# Side-chain changes in a nanobody against ribosomal protein uL14

The target was large ribosomal subunit protein uL14 from Mesomycoplasma hyopneumoniae.

Target sequence: MLQELSRLNVADNTGAKIVGVIRNLGGSVKKTSNIGDIVVVSVKKAIPNGMLKEGQVVKALIVRSTYGLRRKNGTHIKFDDNAVVIIKEDGTPRGTRVFGPIAREIREKGYLKIASLAQEVL

Starting nanobody, numbered sequentially along the chain: EVQLVESGGGLVQPGGSLTLSCAASGFTISSFDMAWYRQAPGKKRELVAYIFTDGETFYMKSVKGRFTISRDNAKNSVYLQMNSLRAEDTAVYYCAAIELGREEDYWGQGTLVTVSS

Here is the predicted structure of the unmutated complex.
Amino acid sequence: MLQELSRLNVADNTGAKIVGVIRNLGGSVKKTSNIGDIVVVSVKKAIPNGMLKEGQVVKALIVRSTYGLRRKNGTHIKFDDNAVVIIKEDGTPRGTRVFGPIAREIREKGYLKIASLAQEVL
Amino acid sequence: EVQLVESGGGLVQPGGSLTLSCAASGFTISSFDMAWYRQAPGKKRELVAYIFTDGETFYMKSVKGRFTISRDNAKNSVYLQMNSLRAEDTAVYYCAAIELGREEDYWGQGTLVTVSS
Repeated sequence: MLQELSRLNVADNTGAKIVGVIRNLGGSVKKTSNIGDIVVVSVKKAIPNGMLKEGQVVKALIVRSTYGLRRKNGTHIKFDDNAVVIIKEDGTPRGTRVFGPIAREIREKGYLKIASLAQEVL
Repeated sequence: EVQLVESGGGLVQPGGSLTLSCAASGFTISSFDMAWYRQAPGKKRELVAYIFTDGETFYMKSVKGRFTISRDNAKNSVYLQMNSLRAEDTAVYYCAAIELGREEDYWGQGTLVTVSS
């Protein structure tokens, strides 16, 4: 589960590399988020001349977590890192590429463009 | 014309207090998240405090408990109360208006805060 100040890798080509969570949008009473939840983040590290700059505040979708998910068949999926994709207000990606695997729950929740950009959906 | 104008900066002794104000014109802040950033000489601009449209707040670790961001939508203004000031808080402070999911934020020109004996 991801809390305020949690740092996340960015799994897209927006130029942001690391972000920190400033607000969990997944539920007003919850202070944690997981795969498929939207968070408000600040950019902590970015490449020079990228689309996003350090300090910038944006929305992001969690696509991988080390905590993982319990699936209906009783199995549990976990990833090697915590990662997000930067999104626009309509939930579509800001970038044009997604790096690394994403959870299939992203497709199931209707993030079809993000899922189509991923090479591997687990 | 969209403008954010900061005021209230100045010279203050360590341990002192200041209140920064940011007045918005040309738009209403009610649909925007508002933030204070600061930039010390030779350093990158950093997020200091953030206030959402619903009033929820976030602070950088080094100022939490000492600084308070607030908004007054009726006055179209946002404030930063700074207490227990330290030399490390010396910077130009910038007000920003942020509409999440958009590519463009609005910025003020900044107000200088100097903490020195």

Nothing here was measured experimentally; all structures and binding effects were computational predictions.

## 1. E56D

Binder E56, in CDR2, formed a salt bridge with target R23 and lay near the like-charged target E4. Against the starting design, the first reference, E56D likely tied on predicted binding and was not kept. The shorter aspartate retained the bridge and avoided E4, which suggested that this repulsion had cost little.

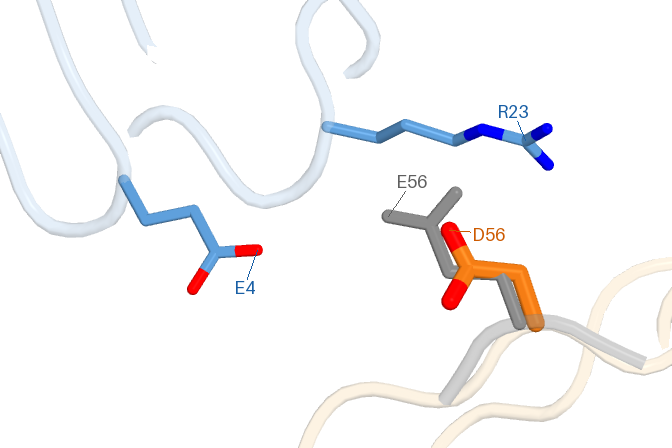
E56D near target E4 and R23, with the old side chain gray, the new one orange and target residues blue. Throughout, dashed lines are the polar contacts of just the one model drawn; the description keeps to bonds found in a majority of the models.

## 2. F58Y

Binder F58, also in CDR2, rested against target L5 and I22. The F58Y mutant's predicted grip was tighter than before, and it became the reference. Tyrosine touched the same two hydrophobic residues, so the contacts did not explain the benefit of its hydroxyl.

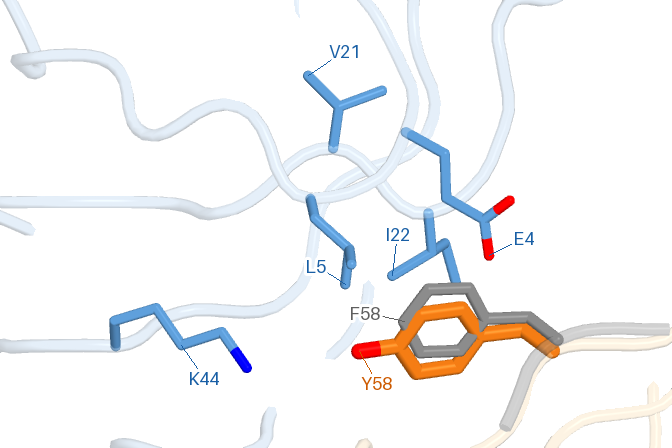
F58Y with target E4, L5, V21, I22 and K44.

## 3. D54K

Binder D54 made another CDR2 salt bridge with target R23. The D54K mutant was predicted to bind far less strongly than the reference. It could not be placed reliably on the target, plausibly because reversing the charge turned attraction to the arginine into repulsion.

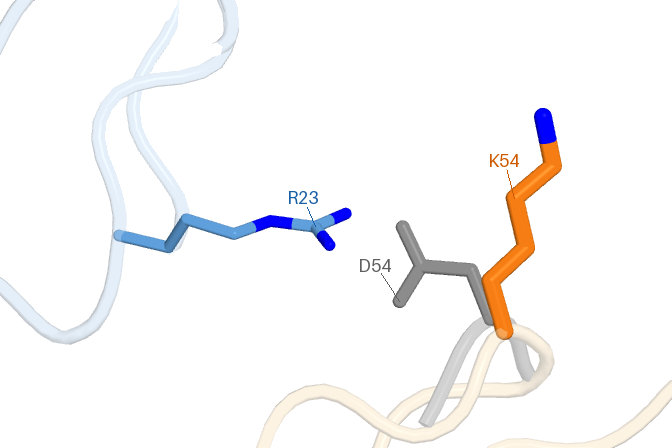
D54K beside target R23.

## 4. D105Q

Binder D105, in CDR3, had no consistent contact with the target. Against the reference, D105Q likely won on predicted binding, and it was carried forward. Glutamine only grazed target Q56 and V57, while binder R102 lost its backbone hydrogen bond to target R94. With so little new contact, removing the negative charge may have been what helped.

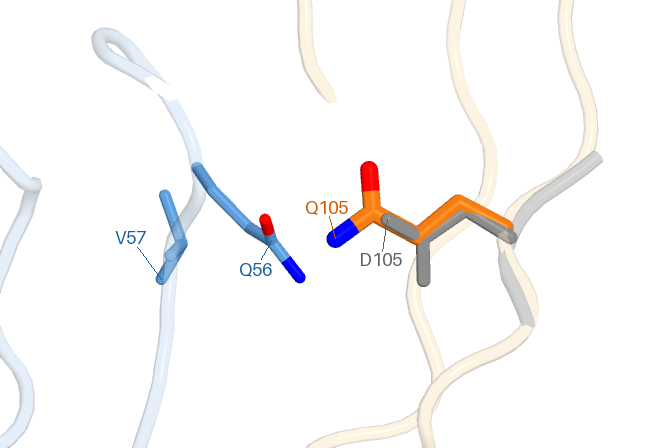
D105Q with target Q56 and V57.

## 5. L100Y

Binder L100, in CDR3, sat against target V40, V57, V58 and K59, a largely hydrophobic patch of strand residues. The L100Y mutant's modelled grip was looser than before. Tyrosine reached the same patch, binder R102 regained its bond to target R94, and binder E103 and Q105 gained contacts with target Q56. More contacts were thus no guarantee of improvement; perhaps the valines suited a compact aliphatic group better than a broad ring.

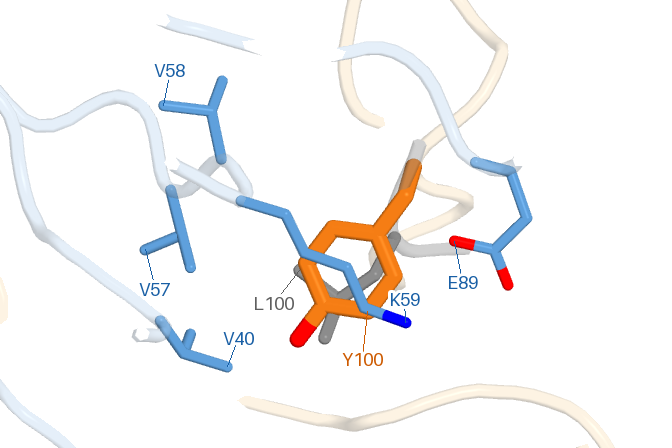
L100Y with target V40, V57, V58, K59 and E89.

## 6. F52T

The ring of binder F52, in CDR2, lay against target I22, R23 and V40. In the predictions, the F52T mutant bound far less strongly than the reference. No dependable binding arrangement emerged. A small, polar threonine was probably a poor cover for this mostly nonpolar surface.

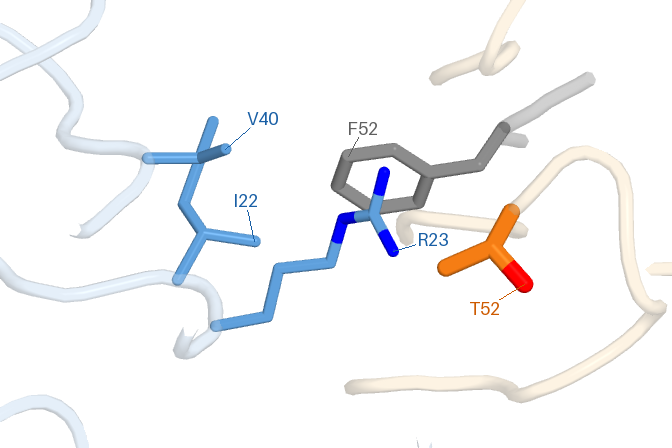
F52T with target I22, R23 and V40.

## 7. F52W

F52W enlarged the binder ring that touched target I22, R23 and V40. Against the reference, it likely lost on predicted binding by a wide margin. The complex was too uncertain for contacts to be read, but the indole may have been too bulky for the space.

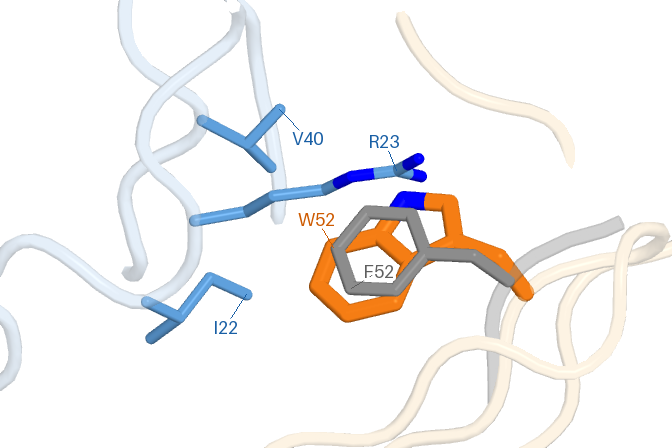
F52W with target I22, R23 and V40.

## 8. F52Y

F52Y added only a hydroxyl to the same binder ring beside target I22, R23 and V40. This mutant's computed grip was far looser than before, and its position on the target was unresolved. Taken with threonine and tryptophan, this suggested a site intolerant of polarity or extra bulk. The same substitution had helped at binder position 58, so its effect depended on the surroundings.

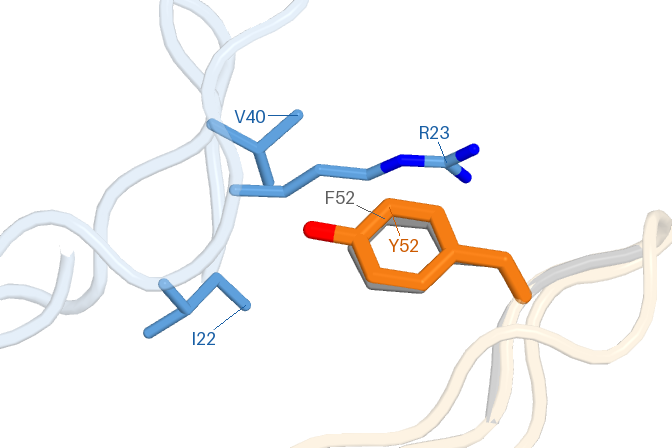
F52Y laid onto the earlier design's pose, with target I22, R23 and V40.

## 9. I98F

Binder I98, in CDR3, only brushed target V57. The I98F mutant was expected to bind far less strongly than the reference, and it yielded no trustworthy complex. A light contact need not mean spare room: the ring may have crowded the target or disturbed the binder's own loop.

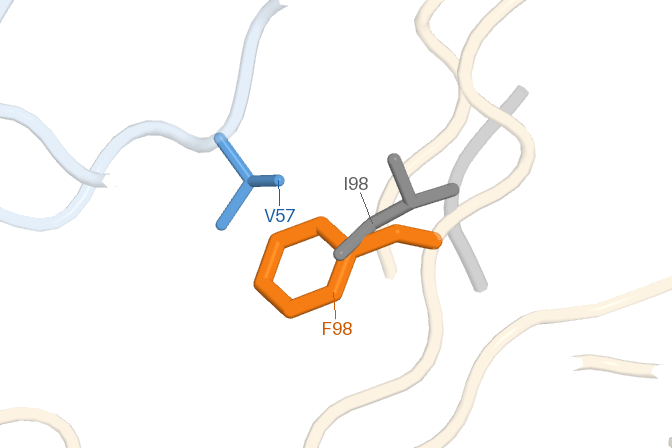
I98F beside target V57.

## 10. G101K

Binder G101, in CDR3, made glancing contact with target K88, E89 and R94. Against the reference, G101K likely won on predicted binding, and it joined F58Y and D105Q.

Lysine lay against target E89, where opposite charges may have helped, although no salt bridge was seen. Binder Q105 gained a hydrogen bond to the backbone of target V57, and binder Y58 left target L5. The binder's framework K44 exchanged its salt bridge with target E54 for a hydrogen bond to the backbone of the target's own K44.

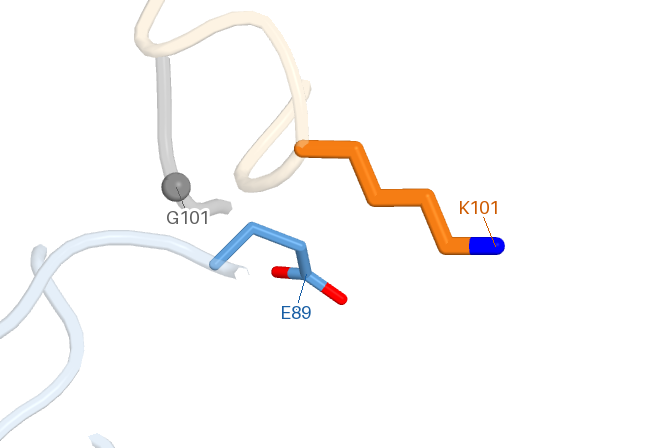
G101K beside target E89, with the old binder laid onto the new pose.

## 11. Q105T

Binder Q105 now hydrogen-bonded to the backbone of target V57. The Q105T mutant's predicted grip was about as tight as before, so glutamine stayed. Threonine made no lasting target contact, while binder K44 returned to target E54 and binder L100 regained target K59. Either these shifts compensated or the lost hydrogen bond was worth little.

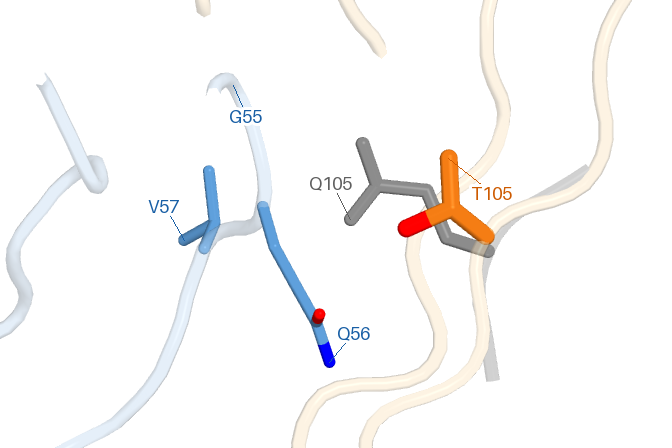
Q105T with target G55, Q56 and V57.

## 12. Y50A

Binder Y50, in CDR2, spanned target I22 and V57. The Y50A mutant was predicted to bind less strongly than the reference. Alanine reached neither residue, and binder F52 also lost touch with target V40. Binder K44 and L100 regained target E54 and K59, respectively, but this apparently could not replace the hydrophobic contact.

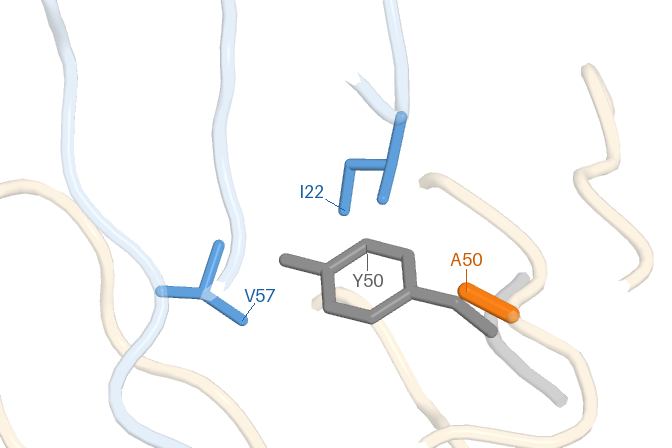
Y50A with target I22 and V57.

## 13. Y50M+F52L+L100F

Three binder residues changed together. Y50 had touched target I22 and V57; F52, target I22, R23 and V40; and L100, target V40, V57 and V58. Against the reference, Y50M+F52L+L100F likely lost heavily on predicted binding. No reliable placement was found. All three replacements were hydrophobic, which hinted that shape mattered too, but no single change could be blamed.

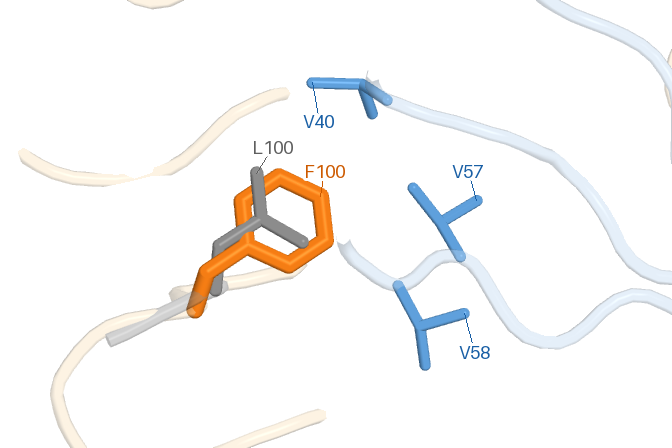
L100F, with the mutant laid onto the earlier design's pose, beside target V40, V57 and V58.

## 14. K101F

Binder K101 leaned on target E89, in a loop. The K101F mutant's modelled grip was far looser than before. The ring touched target K59 and K88 as well as E89, and binder Q105 lost its bond to target V57, although binder K44 and L100 regained target E54 and K59. Covering charged residues with a nonpolar ring probably displaced their water without offering a polar partner.

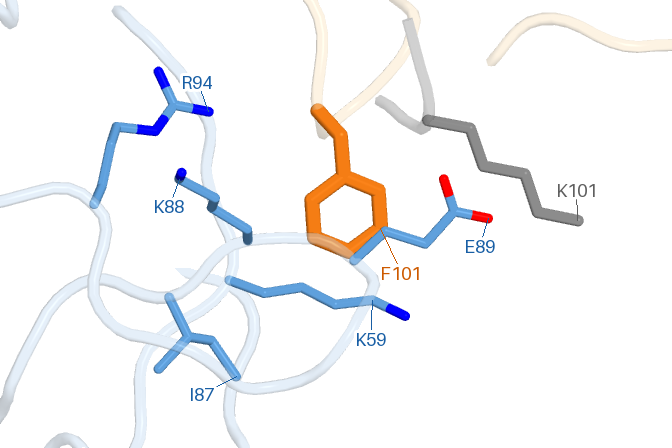
K101F with target K59, I87, K88, E89 and R94, the old binder laid onto the new pose.

## 15. F52V

Binder F52 still covered target I22, R23 and V40. In the predictions, the F52V mutant seemed to bind about as strongly as the reference, and it was not kept.

Valine touched only target R23, which lost its salt bridge with binder D54 and its packing with binder E56. In the binder's framework, Y37 gained a hydrogen bond to target S42, and K44 bridged to target E54 again, possibly in compensation. Valine resembles threonine in shape but lacks the hydroxyl, so nonpolar character may have mattered more than a ring, though the two were tried on different references.

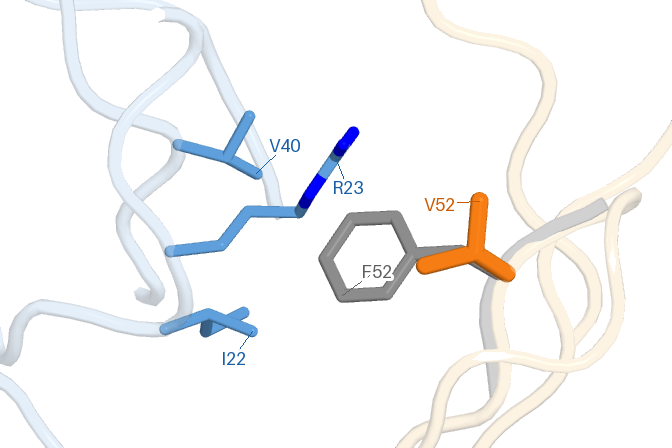
F52V with target I22, R23 and V40.

## 16. Q105Y

Q105Y replaced the binder glutamine that bonded to the backbone of target V57. Against the reference, it likely tied on predicted binding, and glutamine remained. Tyrosine preserved that bond and added contact with target Q56, while binder K44 and L100 regained target E54 and K59. Three dissimilar neutral residues had now fared alike, supporting the inference that aspartate's charge had been the drawback.

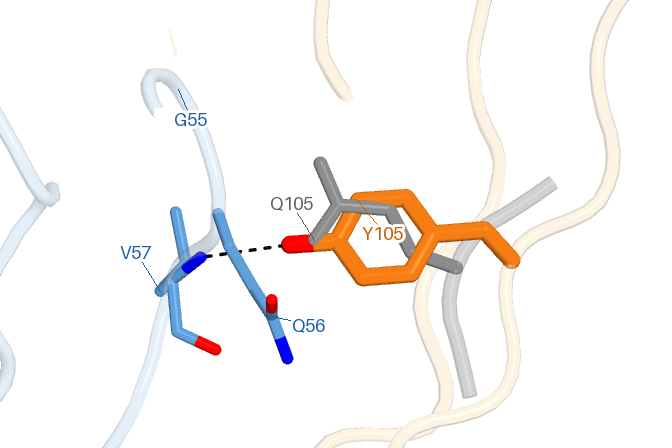
Q105Y with target G55, Q56 and V57.

## 17. E56I

Binder E56 lay along target R23 and paired with its charge. The E56I mutant's computed grip was about the same as before, leaving the reference unchanged. Isoleucine kept the contact without the salt bridge, and binder K44 again paired with target E54. The acid at position 56 thus seemed dispensable, perhaps because binder D54 already supplied a countercharge.

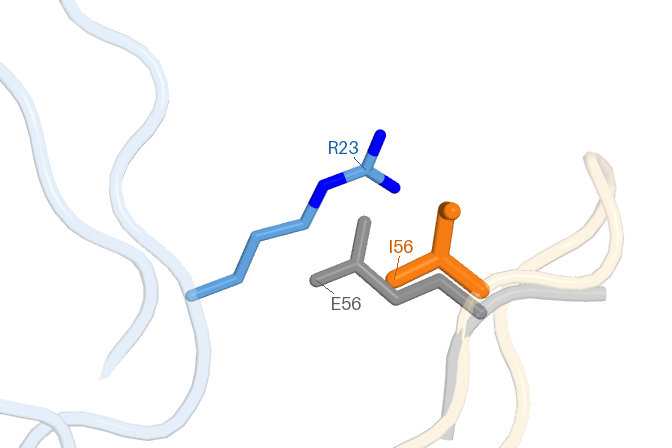
E56I beside target R23.

## 18. E56W+E99N+L100I

Binder E56 paired with target R23, binder E99 in CDR3 had no regular target partner, and binder L100 touched target V40, V57 and V58. The E56W+E99N+L100I mutant was predicted to bind more strongly than the reference, and all three changes were kept.

In the binder, W56 rested on target R23, N99 still lacked a steady contact, I100 reached target K59 as well as the three valines, and K44 recovered its bridge with target E54. An indole can lie favorably against arginine, and isoleucine may have fitted the valines well, but no mutant isolated any of these changes.

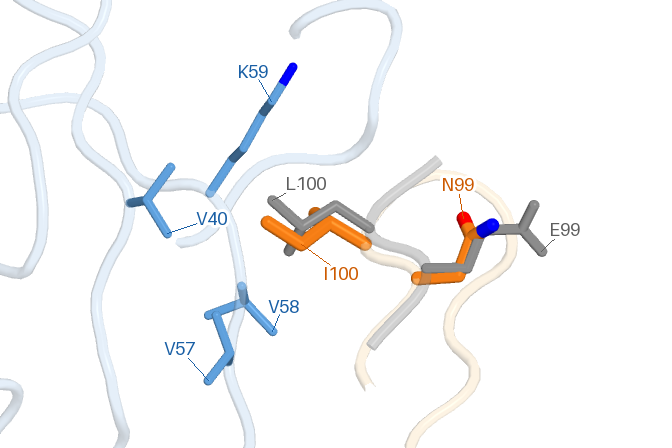
L100I and E99N with target V40, V57, V58 and K59.

## The best design and what the target favored

The best design carried E56W+F58Y+E99N+L100I+G101K+D105Q. It was predicted to bind far better than the start, with a confidently modelled interface.

Its sequence: EVQLVESGGGLVQPGGSLTLSCAASGFTISSFDMAWYRQAPGKKRELVAYIFTDGWTYYMKSVKGRFTISRDNAKNSVYLQMNSLRAEDTAVYYCAAINIKREEQYWGQGTLVTVSS

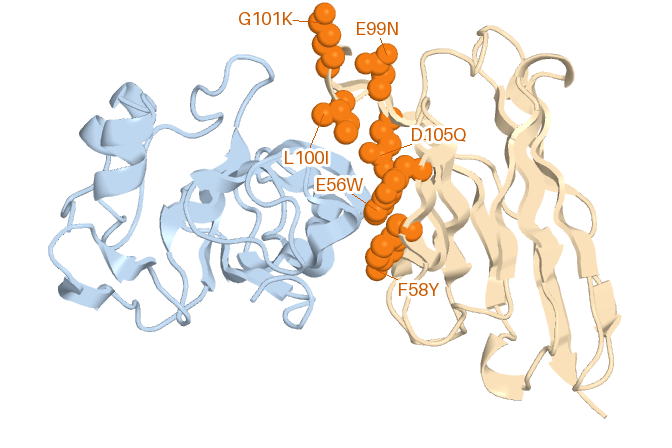
The whole final complex, with the target pale blue, the binder pale orange and side chains that differ from the start as orange spheres.

The predictions favored closely fitted hydrophobic cover over the target's strands at I22, V40, V57 and V58. Binder Y50, F52 and Y58 supplied rings, and binder L47, I98 and I100 supplied aliphatic side chains. Beside them, framework Y37 and W107 met target G55, with Y37 hydrogen-bonding to its backbone.

Around this core, the predictions favored complementary charges: an acid at binder 54 for target R23, and lysine at binder 101 for target E89. Binder K44 and E103 also formed salt bridges with target E54 and R94, though neither was varied. Binder position 56 accepted acidic or hydrophobic side chains that lay against target R23, and position 105 did well with each neutral residue tried.

In the binder, the predictions argued against a positive charge at 54, aspartate at 105, trimming 50 to alanine, hydroxyl-bearing or larger residues at 52, and the aromatic rings tried at 98, 100 and 101.